# Editing an antibody Fv against a DUF2218 protein

A lysine on one of the target's helices sits at the heart of this site, where the antibody's VH and VL domains both reach it. The target is a DUF2218 domain-containing protein from Alphaproteobacteria.

Target sequence: MLKQTVTACGAKLACQVDWMGPKTGQMELDMPVSTSTVATAHASKYLQQLCKHWSHKFAVEFTAEHGRVPFSDTAEVTFAADANALHVTLSVAEPSQLERYETVVADHLKRFAFREELHITWNT

Starting Fv: VH: QVQLVQSGAEVKKPGASVKVSCKAFGYTFTDYDIHWVRQAPGQGLEWVGWIDPEDGDTNYAQKFQGRVTMTRDTSISTAYMELSRLRSDDTAVYYCARAIYSGSGLGIWGQGTMVTVSS VL: DIQMTQSPSSVSASVGDRVTIACRASESVSYDLNWYQQRPGKAPQLLIYAADELQSGVPSRFSGSGSGTDFTLTINSLQPEDFATYYCQQDFNAPETFGGGTKLEIK

Folding the sequences together gives this model.
Amino acid sequence: MLKQTVTACGAKLACQVDWMGPKTGQMELDMPVSTSTVATAHASKYLQQLCKHWSHKFAVEFTAEHGRVPFSDTAEVTFAADANALHVTLSVAEPSQLERYETVVADHLKRFAFREELHITWNT
Amino acid sequence: QVQLVQSGAEVKKPGASVKVSCKAFGYTFTDYDIHWVRQAPGQGLEWVGWIDPEDGDTNYAQKFQGRVTMTRDTSISTAYMELSRLRSDDTAVYYCARAIYSGSGLGIWGQGTMVTVSS
Amino acid sequence: DIQMTQSPSSVSASVGDRVTIACRASESVSYDLNWYQQRPGKAPQLLIYAADELQSGVPSRFSGSGSGTDFTLTINSLQPEDFATYYCQQDFNAPETFGGGTKLEIK
């Protein structure tokens, strides 16, 4: 199951648009994106393991080849797996938090890749 | 108002089993894991495990593996923790808890269930 | 299993003081570290999650910092209601272990 944030929060004051003000089109125009292509023969395995793990915390959607993890209304990571690499795209509205989320994604990915050393570099 | 309400206190003898219930109110029960955490008198918090109410998947601390069983009944929005072959050092308050929202820590707690194991 | 070590195990302080409580993980837990307050006879209450995210309704005198293995809870200008026991917990990897607790007592 993909756990849905209670973004019932989506219907409550905390999730109403007025306190989330710049979330709309302006955030999309300013949202930093950071990407990584992680060389591995086991991309689909790591994608599924990580997405399953995070499905207990976030409203994750995934298949063997694609995954999406919304950390919040303003931060998410997506994964695409092919035979040779895991392609990671991280979108974070607050530029000052981008490096933190890069670390979070890398740390959790390495948790599952305990049989090999992954080389994770980010292109912002 | 999101709430977790637990069954009442239990007194058991060594070797018996106990089953504690945790009924959920005010939210879609299957959207969140239910965690179980215990606290022996005068001691710290100890994580027991979680159950995913959607599919019944569980994860138990190794210390309890083989003695704990977590289940749920989605028709009455209730999670259960059963602990078998009780010993005196299983005497504790047992809490159920869930996250407030995705990515948060455990922000919603039941009131606790005292389980006393004495000869 | 990831071991969580809190220090000190207890601390005496006065209203108005600043207190820091440390939590050390035996291996990296990234930012996956929560702080709880427990008053006597009550269930724990979440203060901070994700190392430094203040839970809604928690006073701003509470703050968290750190990542990896070393984390700190700071309470500025202690109030009478802050005398309680504080726990850290990692939720990076199961079992989602707690620290041993820090009892904060009135001096």
């Amino acid at each position: 199951m993909l756990k849905q944030t209670v973004t019932a929060c989506g219907a409550k004051l905390a999730c109403q648009v007025d306190w989330m003000g710049p979330k709309t089109g302006q955030m999309e125009l300013d949202m930093p994106v950071s990407t990584s292509t992680v060389a591995t023969a086991h991309a689909s395995k790591y994608l599924q393991q990580l997405c399953k793990h995070w499905s207990h915390k976030f409203a994750v959607e995934f298949t063997a080849e694609h995954g999406r993890v919304p950390f919040s209304d303003t931060a998410e990571v997506t994964f695409a797996a092919d035979a040779n690499a895991l392609h990671v795209t991280l979108s974070v509205a607050e530029p000052s938090q981008l490096e933190r989320y890069e670390t979070v994604v890398a740390d959790h990915l390495k948790r599952f890749a305990f049989r090999e050393e992954l080389h994770i570099t980010w292109n912002t | 108002q999101v709430q977790l309400v637990q069954s009442g206190a239990e007194v058991k003898k060594p070797g018996a089993s106990v089953k504690v219930s945790c009924k959920a109110f005010g939210y879609t029960f299957t959207d969140y894991d239910i965690h179980w955490v215990r606290q022996a008198p005068g001691q710290g918090l100890e994580w027991v495990g979680w159950i995913d109410p959607e599919d019944g998947d569980t994860n138990y601390a190794q210390k309890f593996q083989g003695r704990v069983t977590m289940t749920r009944d989605t028709s009455i929005s209730t999670a259960y923790m059963e602990l078998s072959r009780l010993r005196s050092d299983d005497t504790a308050v047992y809490y159920c808890a869930r996250a407030i929202y995705s990515g948060s820590g455990l922000g919603i707690w039941g009131q606790g269930t005292m389980v006393t194991v004495s000869s | 299993d990831i071991q969580m070590t809190q220090s000190p195990s207890s601390v005496s302080a006065s209203v108005g003081d600043r207190v820091t409580i440390a939590c050390r993980a035996s291996e990296s837990v990234s930012y996956d570290l929560n702080w709880y307050q427990q008053r006597p006879g009550k269930a724990p209450q979440l203060l901070i999650y994700a190392a430094d995210e203040l839970q809604s309704g928690v006073p701003s005198r509470f703050s968290g910092s750190g990542s990896g293995t070393d984390f700190t809870l700071t309470i500025n200008s202690l109030q009478p209601e802050d005398f309680a026991t504080y726990y850290c917990q990692q939720d990076f990897n199961a079992p989602e272990t707690f620290g041993g607790g820090t009892k904060l007592e009135i001096k």

Every structure and binding change here comes from a computer model, with nothing measured. Numbering is sequential along each chain. Binder residues are marked VH or VL, and unmarked residues belong to the target.

That lysine is K57. At the start, VL D32 and VL D91 pair with its charge while the VH CDR-H3 loop hydrogen-bonds to its backbone. VH also meets K3, K52 and H56, and VL lies along the helical stretch from R100 to R111.

## VH S102K

What happens when a small CDR-H3 serine becomes lysine?

Prediction: VH S102K is predicted to boost binding.

The serine hydrogen-bonds to the K57 backbone. The lysine instead lies against K57 and F58, and the Fv shifts, bringing VL Y49 against K3. Lysine's long hydrocarbon stem probably covers surface that serine cannot reach. The edit is carried forward.

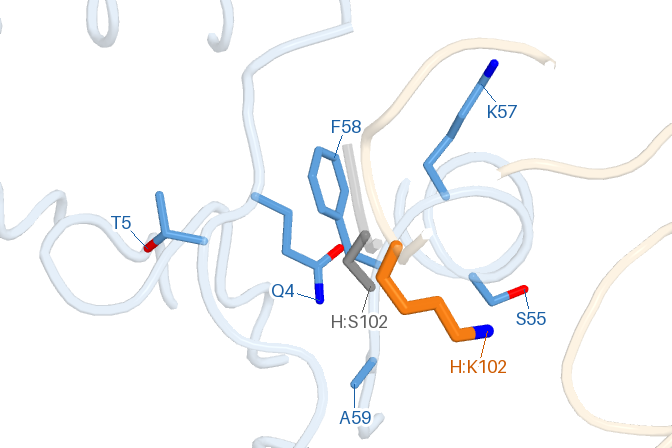
VH S102K, with the old side chain gray, the new one orange, and target residues including Q4, K57 and F58 blue. These views use one predicted model apiece and draw its polar contacts as dashes; the text goes by what most predictions agree on, which may be fewer bonds.

## VH G103N and VL D91V

How do asparagine and valine fare beside K57?

Prediction: VH G103N with VL D91V gives a predicted loss against the best design so far.

VH N103 only grazes K57, losing the glycine's backbone hydrogen bond. VL V91 bonds to K57 through its backbone but cannot form the aspartate's salt bridge. The Fv moves, so VH S104 meets K57 while VH K102 and VL Y49 lose their packing. Either edit could be responsible, and neither is kept.

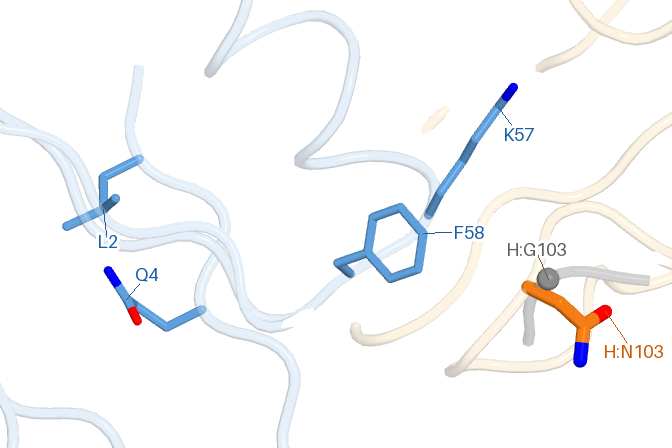
VH G103N near target Q4, K57 and F58.

## VL E96F

Does an aromatic ring in place of this CDR-L3 glutamate matter?

Prediction: VL E96F is predicted to be roughly neutral.

Neither side chain touches the target consistently, which may explain the tolerance. Packing of VL Y49 against K3 and VL D91 against K57 disappears at little apparent cost. The glutamate stays.

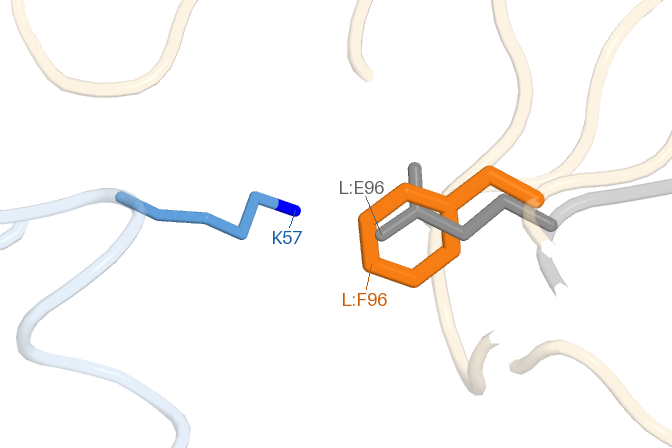
VL E96F and target K57.

## VH G103E and VL D91G

What if VH trades a glycine for an acid while VL does the reverse?

Prediction: With VH G103E and VL D91G, predicted binding is much weaker.

The mutant cannot be placed reliably on the target, so its contacts are unknown. Both original residues hold K57. Glycine cannot replace the VL salt bridge, and a side chain at VH 103 may disturb the close approach of the backbones. Both edits are dropped.

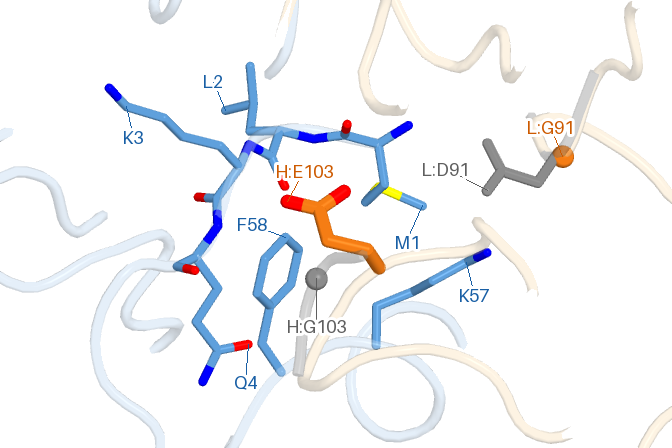
VH G103E and VL D91G laid onto the earlier pose, near target K3, K57 and F58.

## VH D57E and VL N93D

What comes of lengthening one acid and adding another?

Prediction: VH D57E and VL N93D together bring a predicted gain.

VH D57 hardly reaches K52, whereas the longer glutamate forms a salt bridge with it and hydrogen-bonds to H56. VL D93 keeps the asparagine's packing against R111 and turns its hydrogen bond into a salt bridge. VL Y49 leaves K3. Better charge pairing is the likely benefit, though the edits' shares cannot be separated. Both join the best design so far.

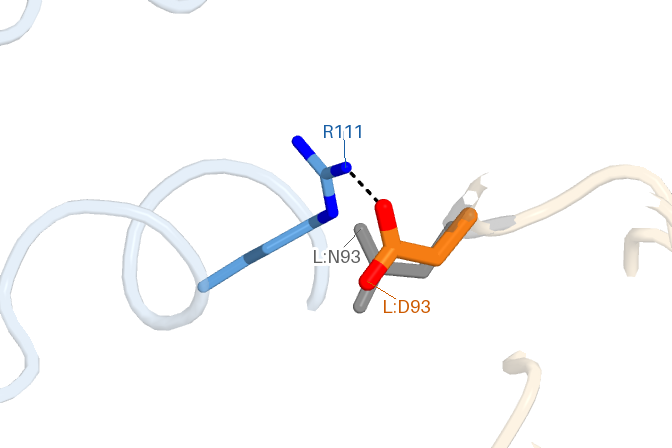
VL N93D beside target R111.

## VH D33F

How does phenylalanine compare with aspartate next to H56?

Prediction: VH D33F is predicted to diminish binding.

The aspartate both touches H56 and hydrogen-bonds to it, while the ring only rests against S55 and H56. New hydrogen bonds link VL F92 to H53 and VL E96 to H56, but VH D52 leaves H56 and VL D91 loses its backbone bond to K57. A polar partner seems to suit this spot better, and the aspartate remains.

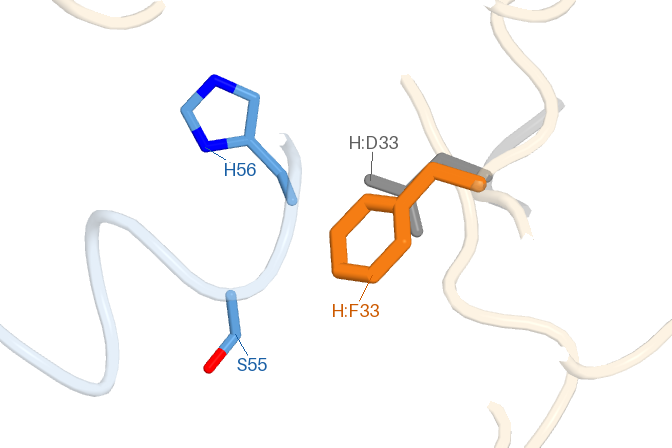
VH D33F with target S55 and H56.

## VH K102Y

What does tyrosine do in place of the new lysine?

Prediction: VH K102Y is predicted to be deleterious.

In the best design so far, the lysine lies against Q4, K57 and F58. The tyrosine instead meets F71, S72 and D73, hydrogen-bonding to the last. In the shifted complex VH Y101 touches K12, and VH G103 loses its backbone bond to K57. The new patch apparently does not repay the loop's departure from K57, so lysine is retained.

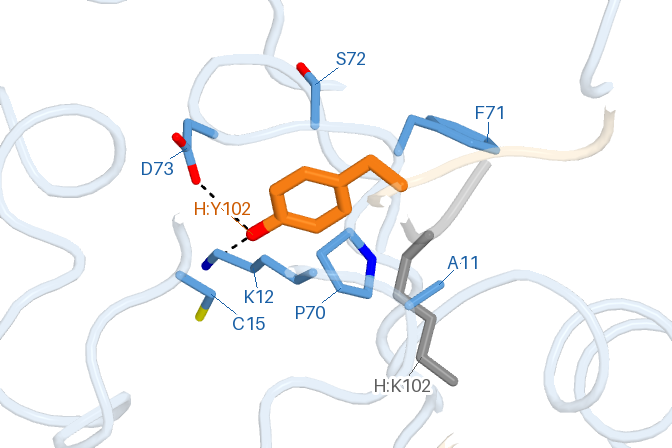
VH K102Y near target F71, S72 and D73, with the old binder laid onto the new pose.

## VL F92H

What follows from exchanging one ring for another in CDR-L3?

Prediction: VL F92H causes a large predicted loss.

The phenylalanine nestles against H108 and R111. No dependable complex emerges for the histidine mutant, so any explanation is tentative, but a smaller, more polar ring may cover those side chains poorly. The edit is discarded.

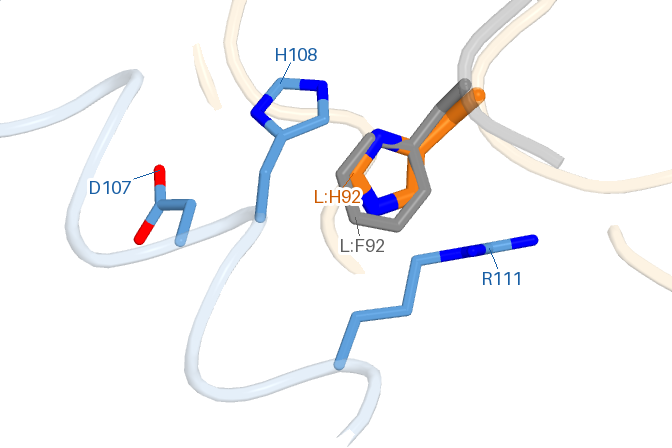
VL F92H laid onto the earlier pose, beside target D107, H108 and R111.

## VL D91W and VL F92L

How do tryptophan and leucine behave at these neighbouring positions?

Prediction: Predicted binding is reduced with VL D91W and VL F92L.

The tryptophan presses against K57 and keeps the backbone hydrogen bond, but gives up the salt bridge. The leucine still touches H108 and R111 and adds a backbone bond to H53. As the Fv shifts, VL E96 replaces VL D32 as a charge partner for K57, and VL D93 packs against H53 instead of R111. Poorer charge pairing around K57 is a plausible cause. Neither edit is kept.

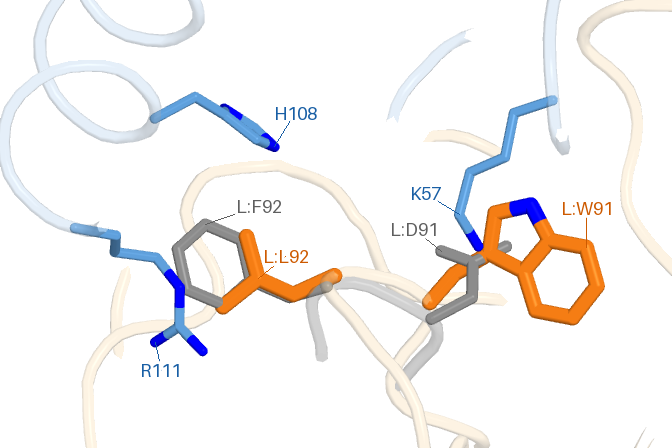
VL D91W and VL F92L near target K57, H108 and R111, with the old binder laid onto the new pose.

## VH K102V and VL A50W

What results from a smaller residue in CDR-H3 and a larger one in CDR-L2?

Prediction: VH K102V with VL A50W is predicted to diminish binding sharply.

The valine touches Q4, K57 and F58, as lysine does. The tryptophan preserves alanine's backbone bond to R100 and adds packing against F58, F71, Y101 and V104. VH D33 also gains a salt bridge to K3, and VL F92 a backbone bond to H53. These contacts do not explain the loss. The pair is set aside.

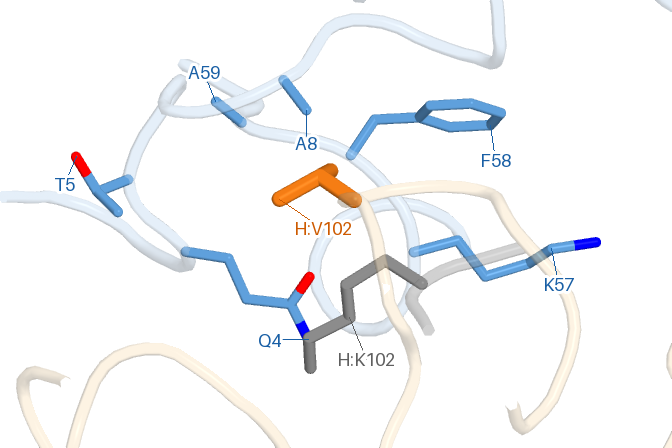
VH K102V among target Q4, K57 and F58.

## VL D32S

What changes when this CDR-L1 aspartate becomes serine?

Prediction: For VL D32S, predicted binding is far weaker.

The aspartate links the site's helices, forming a salt bridge with K57 and a hydrogen bond with H108. The mutant's placement is too uncertain to read, but a short, uncharged serine probably cannot fill both roles. The aspartate stays.

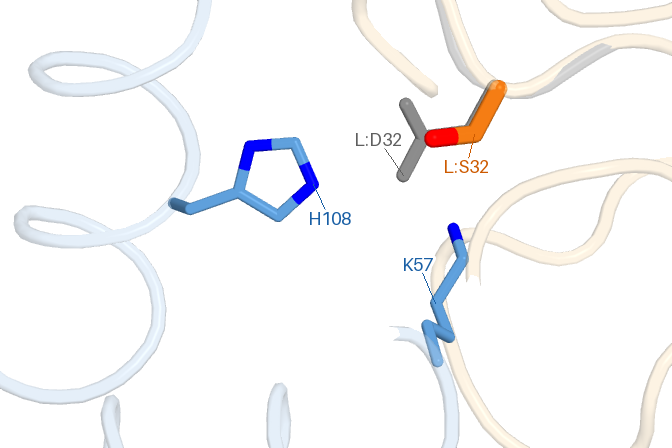
VL D32S laid onto the earlier pose, with target K57 and H108.

## VH A99L

What is the effect of a bulkier side chain at the base of CDR-H3?

Prediction: VH A99L is predicted to be beneficial.

Alanine makes no lasting contact, whereas leucine reaches K57, probably adding nonpolar cover along its stem while leaving its salt bridges intact. VL F92 gains a backbone bond to H53, and VL D91 loses its backbone bond to K57. This mutant becomes the best design so far.

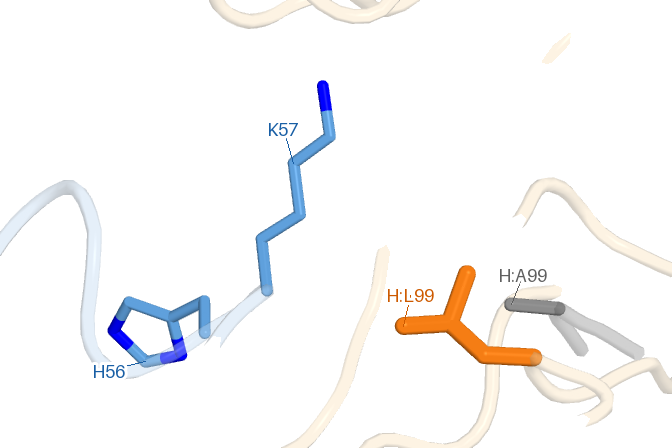
VH A99L next to target H56 and K57.

## VH E57N and VL Y49W

How does an amide in CDR-H2 combine with a framework tryptophan?

Prediction: VH E57N and VL Y49W produce a predicted loss.

The glutamate's salt bridge to K52 gives way to a glancing touch from asparagine. Neither ring at VL 49 engages the target steadily, so the missing charge pair is the likelier cause, although it is not tested alone. Neither edit is adopted.

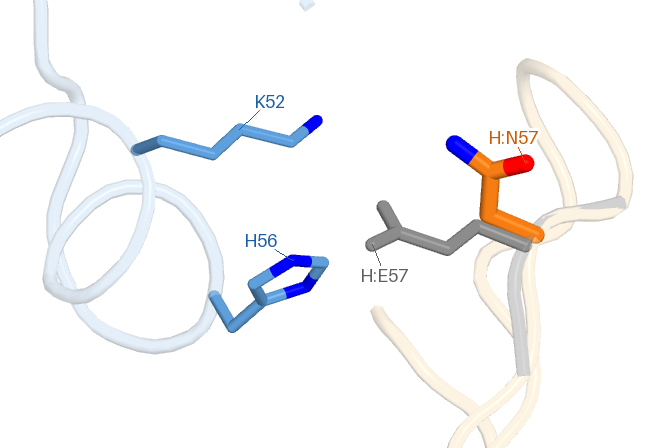
VH E57N with target K52 and H56.

## VL E27W and VL E53V

What if two outlying glutamates become hydrophobic?

Prediction: With VL E27W and VL E53V, predicted binding is weaker.

Neither glutamate has a stable target contact. The tryptophan merely brushes R111, and the valine finds no steady partner. The Fv shifts and VL S30 loses its hydrogen bond to D107, suggesting an indirect effect. Both glutamates remain.

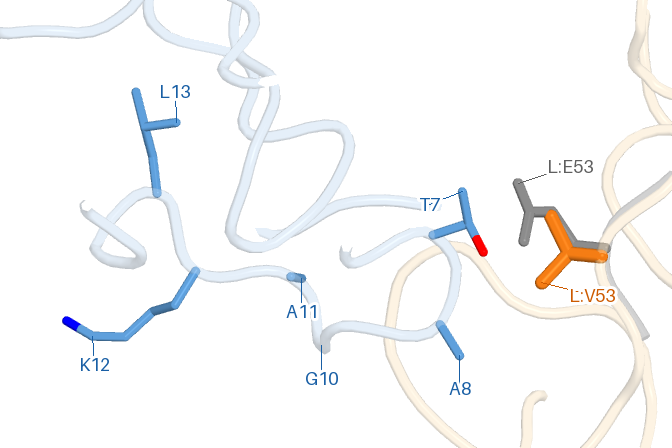
VL E53V with target residues including A8, A11 and K12.

## The resulting design

The best design overall is the VH A99L mutant, which also carries VH S102K, VH D57E and VL N93D. Its predicted binding is much stronger than that of the starting Fv, and its interface is modelled with confidence.

Final Fv: VH: QVQLVQSGAEVKKPGASVKVSCKAFGYTFTDYDIHWVRQAPGQGLEWVGWIDPEDGETNYAQKFQGRVTMTRDTSISTAYMELSRLRSDDTAVYYCARLIYKGSGLGIWGQGTMVTVSS VL: DIQMTQSPSSVSASVGDRVTIACRASESVSYDLNWYQQRPGKAPQLLIYAADELQSGVPSRFSGSGSGTDFTLTINSLQPEDFATYYCQQDFDAPETFGGGTKLEIK

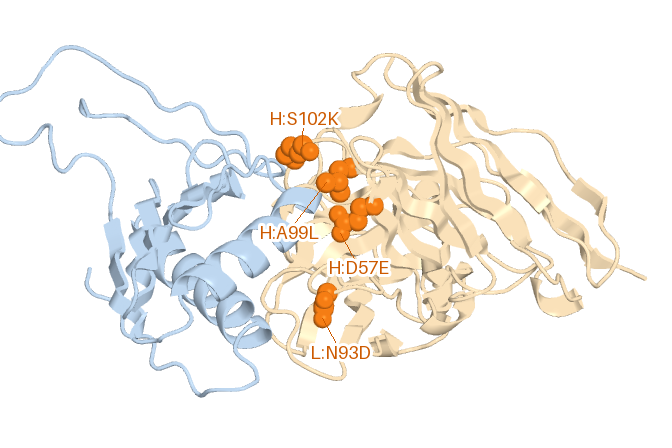
The whole final complex, with the target pale blue, the binder pale orange and the changed side chains as orange spheres.

## What this target wants from a binder

The predictions favor surrounding K57, with aspartates at VL 32 and VL 91 for its charge, leucine at VH 99 for packing, and glycine at VH 103 against its backbone. The evidence for VL 91 and VH 103 comes only from paired edits. At VH 102, lysine beside F58 is preferred to serine or tyrosine.

Farther out, they favor acids facing basic residues, as in the jointly introduced VH E57 at K52 and VL D93 at R111. H56 is suited by the hydrogen-bonding VH D33, and the H108 and R111 surface by the aromatic VL F92. VH W50, VL Y31 and VL D52 also line the modelled interface but are untested.

The predictions argue against removing the acids that engage the target, placing histidine at VL 92, or drawing CDR-H3 away from K57. Extra hydrophobic contact alone does not ensure a predicted gain, and it appears most useful when the surrounding charge pairs and key hydrogen bonds survive.